# Antibody side chain swaps against an archaeal toxin-antitoxin repressor

This site asks a binder to handle opposite charges at close quarters. Acidic and basic side chains sit together on a helical surface, among small nonpolar patches and beside a strand whose backbone offers hydrogen bonds. A charge that suits one residue can therefore repel its neighbor. The target is the cytotoxic translational repressor of a toxin-antitoxin stability system from Euryarchaeota, and the binder is an antibody Fv.

Target sequence: MSPYRVQYTHRADRDLEKLPREIARKVVSAIHQIRDDPYQFIKKMKASNPDHPVYSLRVRRDVRALLSIHDDLLIIHVLEIEHRKQAYRDF

Starting design: VH: QVQLQESGPGLVKPSQTLSLTCSFSGFSVSSSSFIVGWIRQPSGKGLEWLAHIYWDDDKYYNPSLKSRLTISKDTSKNQVSLKITSVTAADTAVYFCAHIDYSIGAIAYWGQGTLVTVSS VL: DIQMTQSTSSLSASVGDRVTITCRASQSIYGNLNWYQQKPGKAVKLLIYYASRLQSGVPSRFSGSGSGTDYTLTISSLQQEDFATYFCQQKFLGRYTFGQGTKLEIK

Modelled complex:
């Protein structure tokens, strides 16, 4: 089974609460599906501190999860959920 | 030693506001992982989460009760308070405050509870 | 909101029995499930977090398992002090929901 436990910050909980419920459910499902090997599915964010890297998981064109990975504790820490409403408007 | 103690009025008349206070020791209200919540249990019944408050004053409320609930903290007194407006007999319960452990995502320490009866 | 169901409200058992208590969620909760013990006159005690992780100071005869919507608490060899009411609980979107409880009684 998965070695990683998923934990949500209260910011991530708040971000998920603001989404339509179906989208929030898909985001949670997507994060939990990567628990066995998160590094195969996530991208390291270029601006993140190298000592404390932040990763992203794209769930939809307009929705991504920002994560930190704590290999010593086997925790995927969900930091926030970004909803990029502006991206659709630039089309 | 982590300890939590509820304080409440015991008896409240219908339509009044119920005020509860949680005092605690053995952990810091100012900790970046501090979370205190309120749970209630009517006699012989299950547990119902009411609200909780984080170290940075972010608050979550049970949606079915949100319009009647106010949670707040007083860092200087190391206390958390809950108010429930417009009480009815349905609000008669044992009220618990509890410490939620951020690192494990669980309610790690509970107070002993305080009974509040709503009666005319 | 996610509803938590403990279909058995009370359960009778004898000291030494293996006891299993079940909890079902109305949708997948991905192991975000905690178990608590409540005894009259005592503070509620956390037993298991994240479906299967044993809380510090809890005897090893307690274990948790499950995935998706179906979760269980197991007491491998029931002791006299284990007669209590057991609650499951989950958190979703910052909201906490409990099962109705299962009272474990002396047979």
């Amino acid at each position: 089974m998965s070695p990683y436990r998923v934990q949500y910050t209260h910011r991530a909980d708040r971000d998920l609460e603001k989404l339509p419920r179906e989208i929030a459910r898909k985001v949670v499902s997507a994060i939990h599906q990567i628990r066995d090997d998160p590094y195969q599915f996530i991208k390291k964010m270029k601006a993140s501190n190298p000592d404390h890297p932040v990763y992203s998981l794209r769930v939809r064109r307009d929705v991504r999860a920002l994560l930190s990975i704590h290999d010593d504790l086997l925790i995927i820490h969900v930091l926030e959920i970004e909803h990029r409403k502006q991206a659709y408007r630039d089309f | 030693q982590v300890q939590l103690q509820e304080s409440g009025p015991g008896l409240v008349k219908p339509s009044q506001t119920l005020s509860l206070t949680c005092s605690f020791s053995g952990f810091s209200v100012s900790s970046s992982s501090f979370i205190v919540g309120w749970i209630r249990q009517p006699s012989g019944k299950g547990l119902e989460w009411l609200a909780h408050i984080y170290w940075d004053d972010d608050k979550y409320y049970n949606p079915s009760l949100k319009s009647r609930l106010t949670i707040s903290k007083d860092t200087s007194k190391n206390q958390v308070s809950l108010k429930i407006t417009s009480v009815t007999a349905a609000d008669t319960a044992v009220y618990f405050c509890a410490h939620i452990d951020y690192s494990i995502g669980a309610i790690a320490y509970w107070g002993q509870g305080t009974l509040v009866t709503v009666s005319s | 909101d996610i509803q938590m169901t403990q279909s058995t409200s009370s359960l009778s058992a004898s000291v030494g029995d293996r006891v299993t208590i079940t909890c079902r969620a109305s949708q997948s909760i991905y192991g975000n499930l905690n178990w608590y013990q409540q005894k009259p006159g005592k503070a509620v005690k956390l037993l298991i977090y994240y479906a299967s992780r044993l809380q510090s100071g809890v005897p090893s005869r307690f274990s948790g398992s499950g995935s998706g919507t179906d979760y269980t608490l197991t007491i491998s060899s029931l002791q006299q002090e284990d007669f209590a009411t057991y609650f499951c609980q989950q958190k979703f979107l910052g909201r906490y929901t409990f099962g109705q409880g299962t009272k474990l009684e002396i047979k």

Nothing here is measured: all structures and effects on binding are model predictions. Binder residues carry H: or L: for the heavy or light chain, and residues without a prefix belong to the target. Numbering is sequential along each chain and follows no antibody scheme.

In the starting design, CDR-H2 surrounds the helical residues His10 and Arg14, while CDR-L3 reaches Asp13, Leu16 and Glu17. CDR-H3 and CDR-L2 meet the strand around Arg5, and CDR-L1 rests on Val28, Ser29 and His32. Each variant is built on and compared with the reference, the best design up to that point.

## L:G94R

This CDR-L3 swap is computed to be strongly unfavorable. L:Gly94 only grazes Asp13, and with arginine there the model finds no reliable binding pose. With the surrounding residues as they stand, a long cationic side chain may be hard to accommodate. The starting design remains the reference.

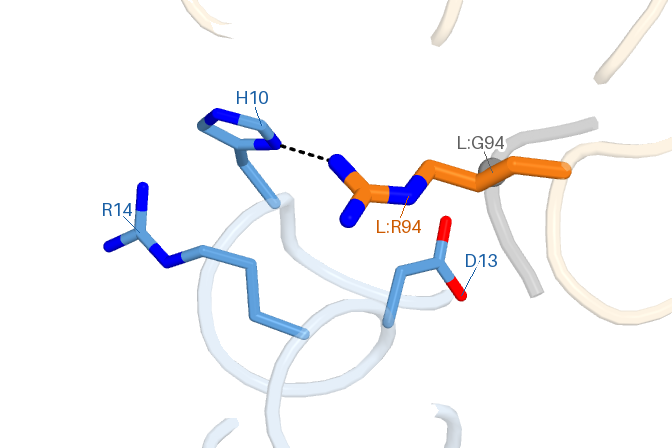
L:G94R near His10, Asp13 and Arg14, with the old side chain in gray, the new one in orange and target residues in blue. The close-ups each come from a single predicted structure, whose polar contacts are dashed; the text counts only contacts that most of the models share.

## L:N32Y

Tyrosine at this CDR-L1 position is also computed to be highly unfavorable. L:Asn32 makes only marginal contact with Val6 and His32, and the variant cannot be placed with confidence. A light contact need not mean spare room, and the ring may crowd the space between strand and helix.

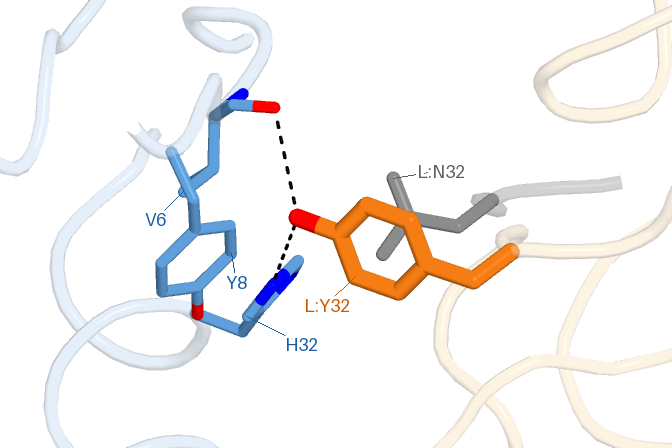
L:N32Y with target residues Val6, Tyr8 and His32.

## H:D58Q

The computed effect of H:D58Q is strongly unfavorable. In CDR-H2, H:Asp58 lies against His10 and forms a salt bridge with Arg14. Glutamine is longer and neutral, so the lost charge pair is a plausible cause, although the variant's pose is too uncertain to confirm it.

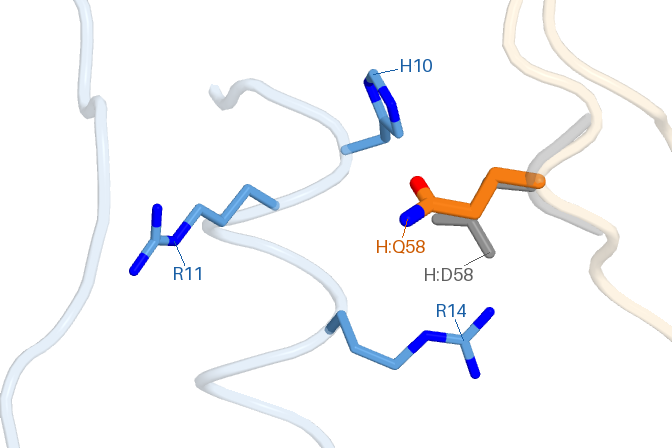
H:D58Q laid onto the reference pose, beside His10, Arg11 and Arg14.

## H:I104E/L:Y30L

Together these swaps are computed to be very unfavorable. H:Ile104 in CDR-H3 just brushes Arg5 and Gln7, whereas L:Tyr30 in CDR-L1 covers Val28, Ser29 and His32 and hydrogen-bonds to Ser29. Leucine gives up both ring and hydroxyl, and glutamate adds a charge beside the strand. No dependable pose emerges, and either swap could be responsible.

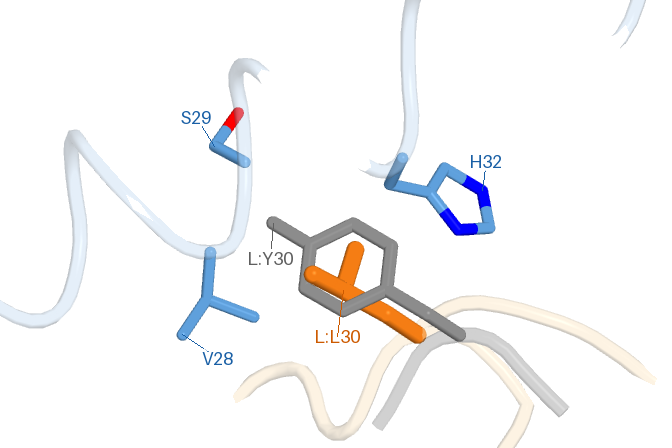
The L:Y30L swap with Val28, Ser29 and His32.

## L:G94K

Lysine in place of L:Gly94 is computed to be strongly unfavorable. The glycine's slight contact with Asp13 gives way to an unresolved complex, as it does with arginine. Nearby target acids are apparently not enough to make a cation useful here in the present reference.

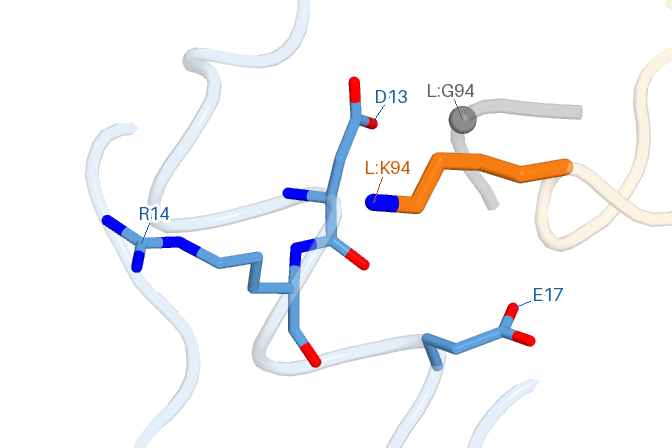
L:G94K beside Asp13, Arg14 and Glu17.

## L:R95Q

Neutralizing this CDR-L3 arginine is computed to be unfavorable by a wide margin. L:Arg95 forms a salt bridge with Glu17 but also sits near the like charge of Arg21. Glutamine would remove attraction and repulsion alike, and the lack of a reliable pose suggests that the attraction matters more in this design.

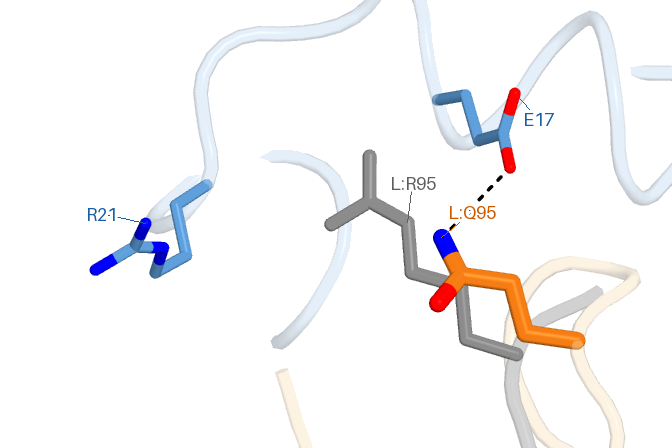
L:R95Q with Glu17 and Arg21.

## H:Y60H

For H:Y60H, the computed result is strongly unfavorable. H:Tyr60 in CDR-H2 lies against Asp13 and Arg14 and hydrogen-bonds to the backbone of His10 and Arg14. The shorter histidine probably loses those bonds without supplying a substitute, though its placement is uncertain. The reference is still the starting design.

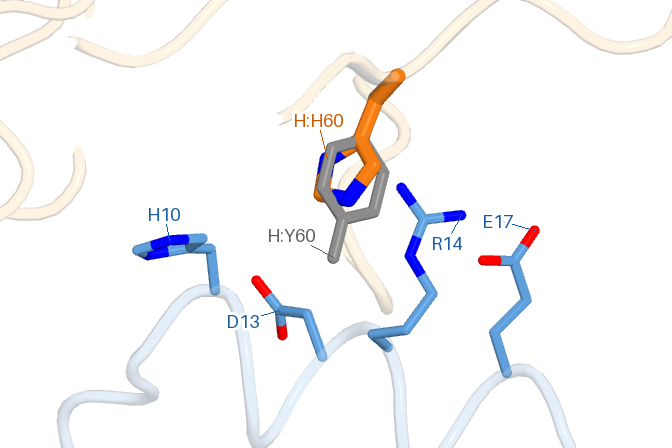
H:Y60H laid onto the reference pose, with His10, Asp13, Arg14 and Glu17.

## H:G105N

This CDR-H3 swap is computed to be favorable, and the variant becomes the reference. H:Gly105 hardly reaches Gln7, and asparagine makes no persistent target contact. The changes appear nearby: H:Tyr102 gains a backbone hydrogen bond to Gln7 and a hydrogen bond to His77, while H:Ser103 loses its backbone bond to Gln7. The benefit may be indirect, through a change in the loop's preferred shape.

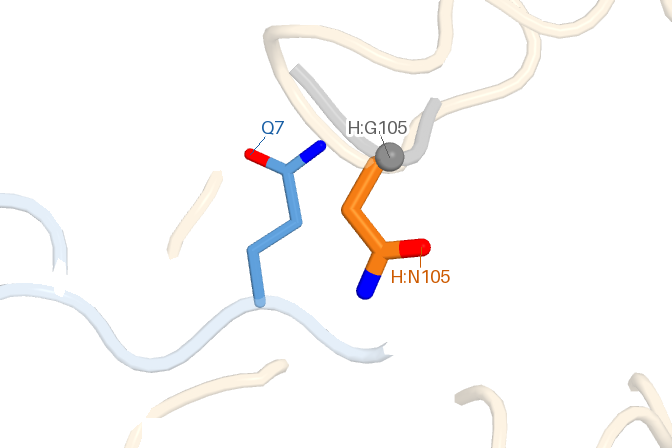
H:G105N and target residue Gln7.

## H:Y102Q

Glutamine at this CDR-H3 position is computed to be unfavorable, and the reference keeps its tyrosine. H:Tyr102 rests against Thr9 and His77, in addition to its bonds to Gln7 and His77. Glutamine trades these for a hydrogen bond to the Tyr8 backbone. H:Ser103 regains its bond to Gln7, but H:Trp55 loses its packing against His10. In this setting, the lost packing seems to outweigh the new polar contacts.

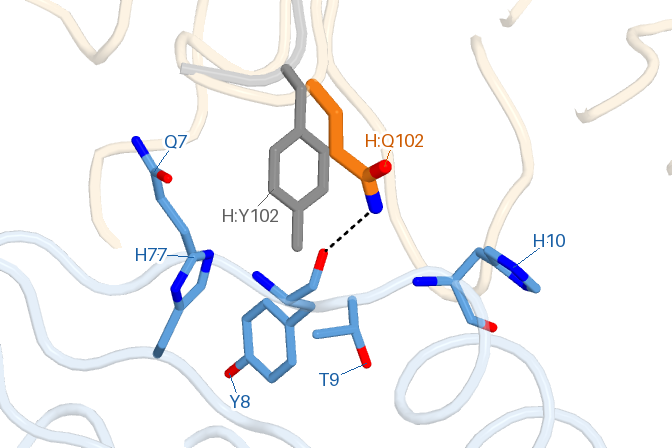
H:Y102Q among Gln7, Tyr8, Thr9, His10 and His77.

## H:D58S/L:L93I

The pair is computed to be highly unfavorable. Serine cannot reproduce the salt bridge from H:Asp58 to Arg14. In CDR-L3, L:Leu93 lies against Leu16 and Arg21, and isoleucine moves its branch point closer to the backbone. The result echoes H:D58Q, but the pose is unreliable and the effects of the swaps cannot be separated.

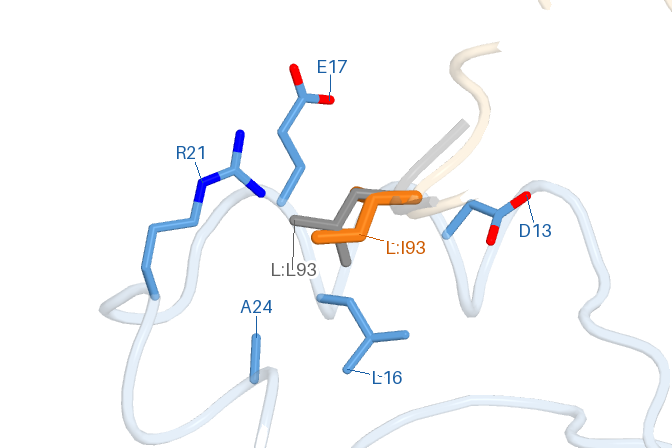
The L:L93I swap with Asp13, Leu16, Glu17, Arg21 and Ala24.

## H:Y60R/L:G94R

This combination is computed to be favorable, and both arginines join H:Asn105 in the reference. H:Arg60 gives up the tyrosine's contacts with His10, Asp13 and Arg14 and forms a salt bridge with Glu17. L:Arg94 lies along Asp13 and Glu17 and also pairs with Glu17.

Elsewhere, H:Asp56 gains a salt bridge to Arg14, L:Tyr49 settles against Arg5, and L:Tyr50 bonds to the Val6 backbone. H:Asp56 loses its packing against His10, and the backbone bonds from H:Lys59 to Arg14 and from H:Tyr102 to Gln7 disappear.

L:G94R alone is strongly unfavorable in the starting design, so its computed effect appears to depend on context. Removing H:Tyr60 may open space near Asp13. However, H:Asn105 is now present too, and H:Y60R is never tried alone, so neither arginine can take sole credit.

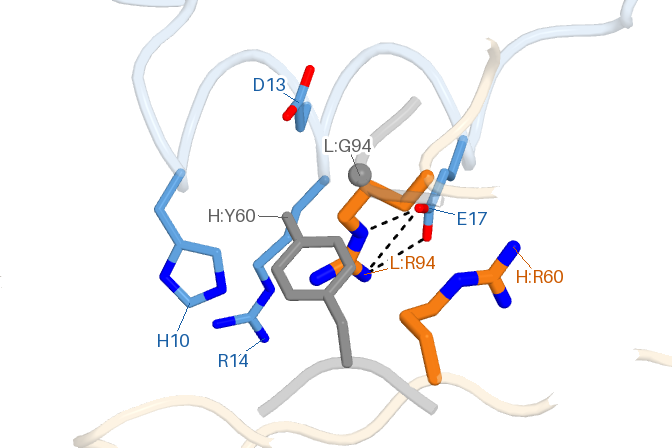
H:Y60R/L:G94R with His10, Asp13, Arg14 and Glu17.

## H:Y102Q with Arg at H:60 and L:94

On the new reference, H:Y102Q is computed to be favorable and is carried forward. Here the tyrosine lies against Tyr8, Thr9 and His10 and hydrogen-bonds to Asp13, with no bonds to Gln7 or His77 left to lose. Glutamine keeps the Asp13 bond and adds one to the Tyr8 backbone. The reversal probably reflects this altered environment, in which an amide can link strand and helix.

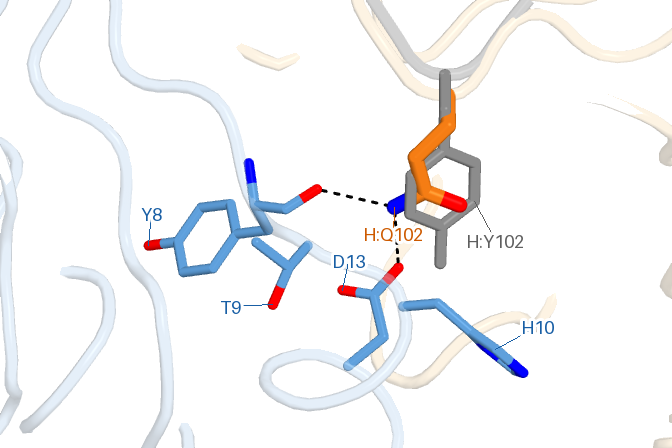
H:Y102Q beside Tyr8, Thr9, His10 and Asp13.

## H:D56Y/H:Q102V

These swaps are computed to be strongly unfavorable together. H:Asp56 in CDR-H2 hydrogen-bonds to His10 and pairs with Arg14, while H:Gln102 bonds to Tyr8 and Asp13. Tyrosine removes the charge, and valine's side chain cannot form hydrogen bonds. Either loss might explain why the model no longer settles on a pose.

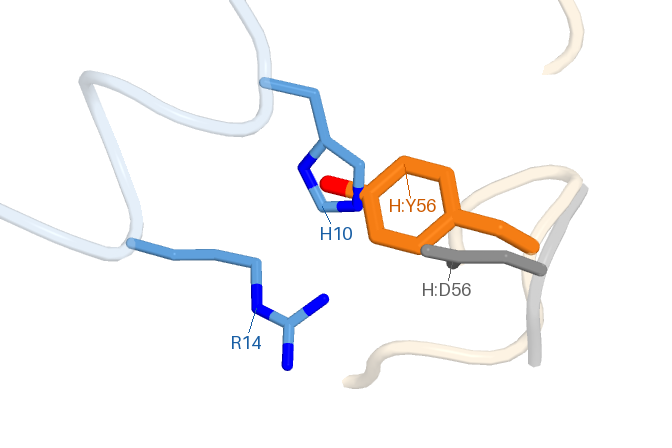
The H:D56Y swap laid onto the reference pose, with His10 and Arg14.

## L:R94I

Isoleucine at L:94 is computed to be very unfavorable. The arginine it replaces contacts Asp13 and forms a salt bridge with Glu17, despite the nearby positive charge of Arg14. The variant has no trustworthy pose, but a branched hydrocarbon is likely a poor partner for these acids.

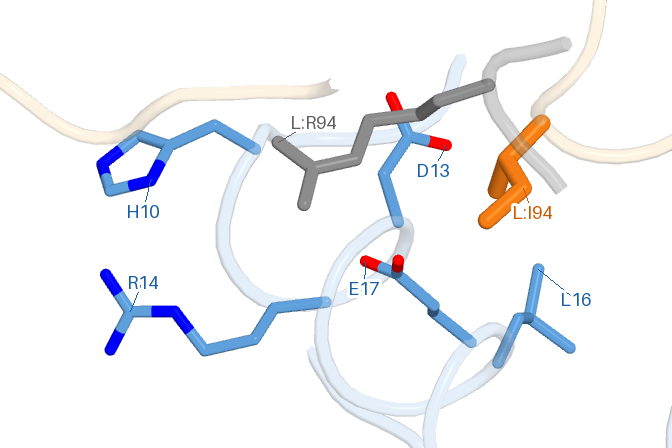
L:R94I among His10, Asp13, Arg14, Leu16 and Glu17.

## H:Y54S/L:Q27M

The computed outcome of this pair is strongly unfavorable. H:Tyr54 in CDR-H2 leans on His10, and L:Gln27 in CDR-L1 lies along Arg25 and hydrogen-bonds to it. Serine would remove aromatic cover, and methionine would remove the amide. The complex is poorly defined, and neither swap is tested separately.

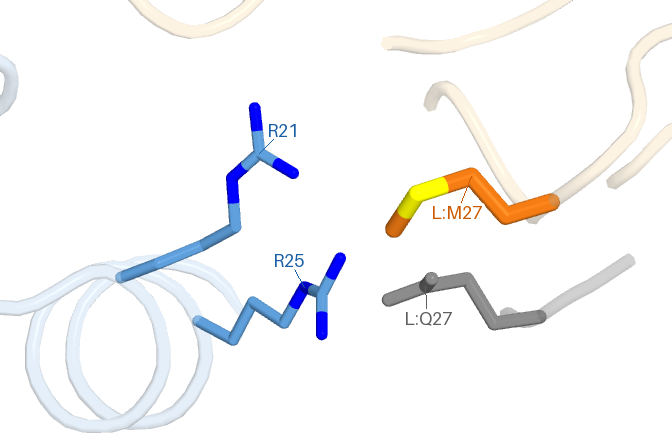
The L:Q27M swap with Arg21 and Arg25.

## H:D56Y

On its own, H:D56Y is computed to be highly unfavorable. A bulky neutral ring replaces the carboxylate that engages His10 and Arg14, and again no reliable pose results. This swap is enough to account for the outcome of H:D56Y/H:Q102V, which leaves the effect of the valine unknown.

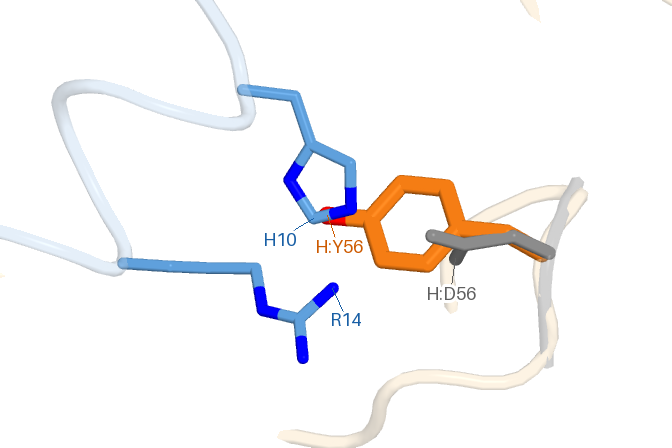
H:D56Y laid onto the reference pose, next to His10 and Arg14.

## H:W55N/H:D58T

This CDR-H2 pair is computed to be unfavorable by a large margin, and the reference stands. H:Trp55 and H:Asp58 both press against His10, and the aspartate also pairs with Arg14. Losing an aromatic surface and a charge together plausibly undermines the loop's fit, but their shares are unknown and the pose is uncertain.

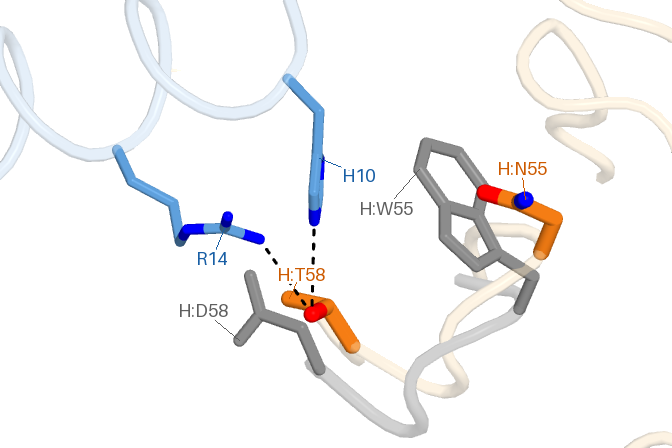
H:W55N/H:D58T with His10 and Arg14.

## H:Y60R/H:Y102Q/H:G105N/L:G94R

The best design of the series carries these four swaps. It is computed to be far more favorable than the start, and its interface is predicted with confidence.

Final design: VH: QVQLQESGPGLVKPSQTLSLTCSFSGFSVSSSSFIVGWIRQPSGKGLEWLAHIYWDDDKRYNPSLKSRLTISKDTSKNQVSLKITSVTAADTAVYFCAHIDQSINAIAYWGQGTLVTVSS VL: DIQMTQSTSSLSASVGDRVTITCRASQSIYGNLNWYQQKPGKAVKLLIYYASRLQSGVPSRFSGSGSGTDYTLTISSLQQEDFATYFCQQKFLRRYTFGQGTKLEIK

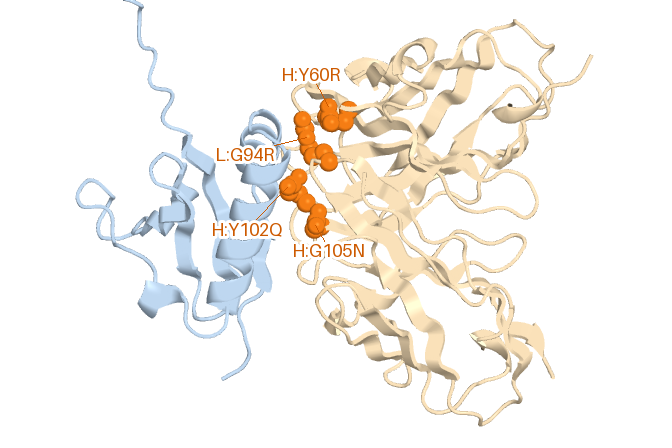
The whole final complex, with the target in pale blue, the binder in pale orange and side chains that differ from the start as orange spheres.

The predictions favor a binder that answers each charge on the helical face locally. His10 and Arg14 call for short acids at H:56 and H:58, with the rings of H:Tyr54 and H:Trp55 against the histidine. Glu17 is best served by arginines at H:60 and L:94, introduced together. Asp13 pairs with L:Lys91 and, once those arginines are present, with a glutamine at H:102 that also reaches the strand backbone. Asparagine is preferred to glycine at H:105, despite having no lasting target contact.

Around this polar center, L:Tyr30, L:Phe92 and L:Leu93 supply helical packing, and L:Tyr49 and L:Tyr50 cover Arg5, although no single swap tests these positions. The predictions argue against neutralizing the CDR-H2 acids or L:Arg95, and against tyrosine at L:32, histidine at H:60 or isoleucine at L:94. They also discourage adding a cation at L:94 to an otherwise unchanged starting design. At both L:94 and H:102, the favored side chain depends on the rest of the interface.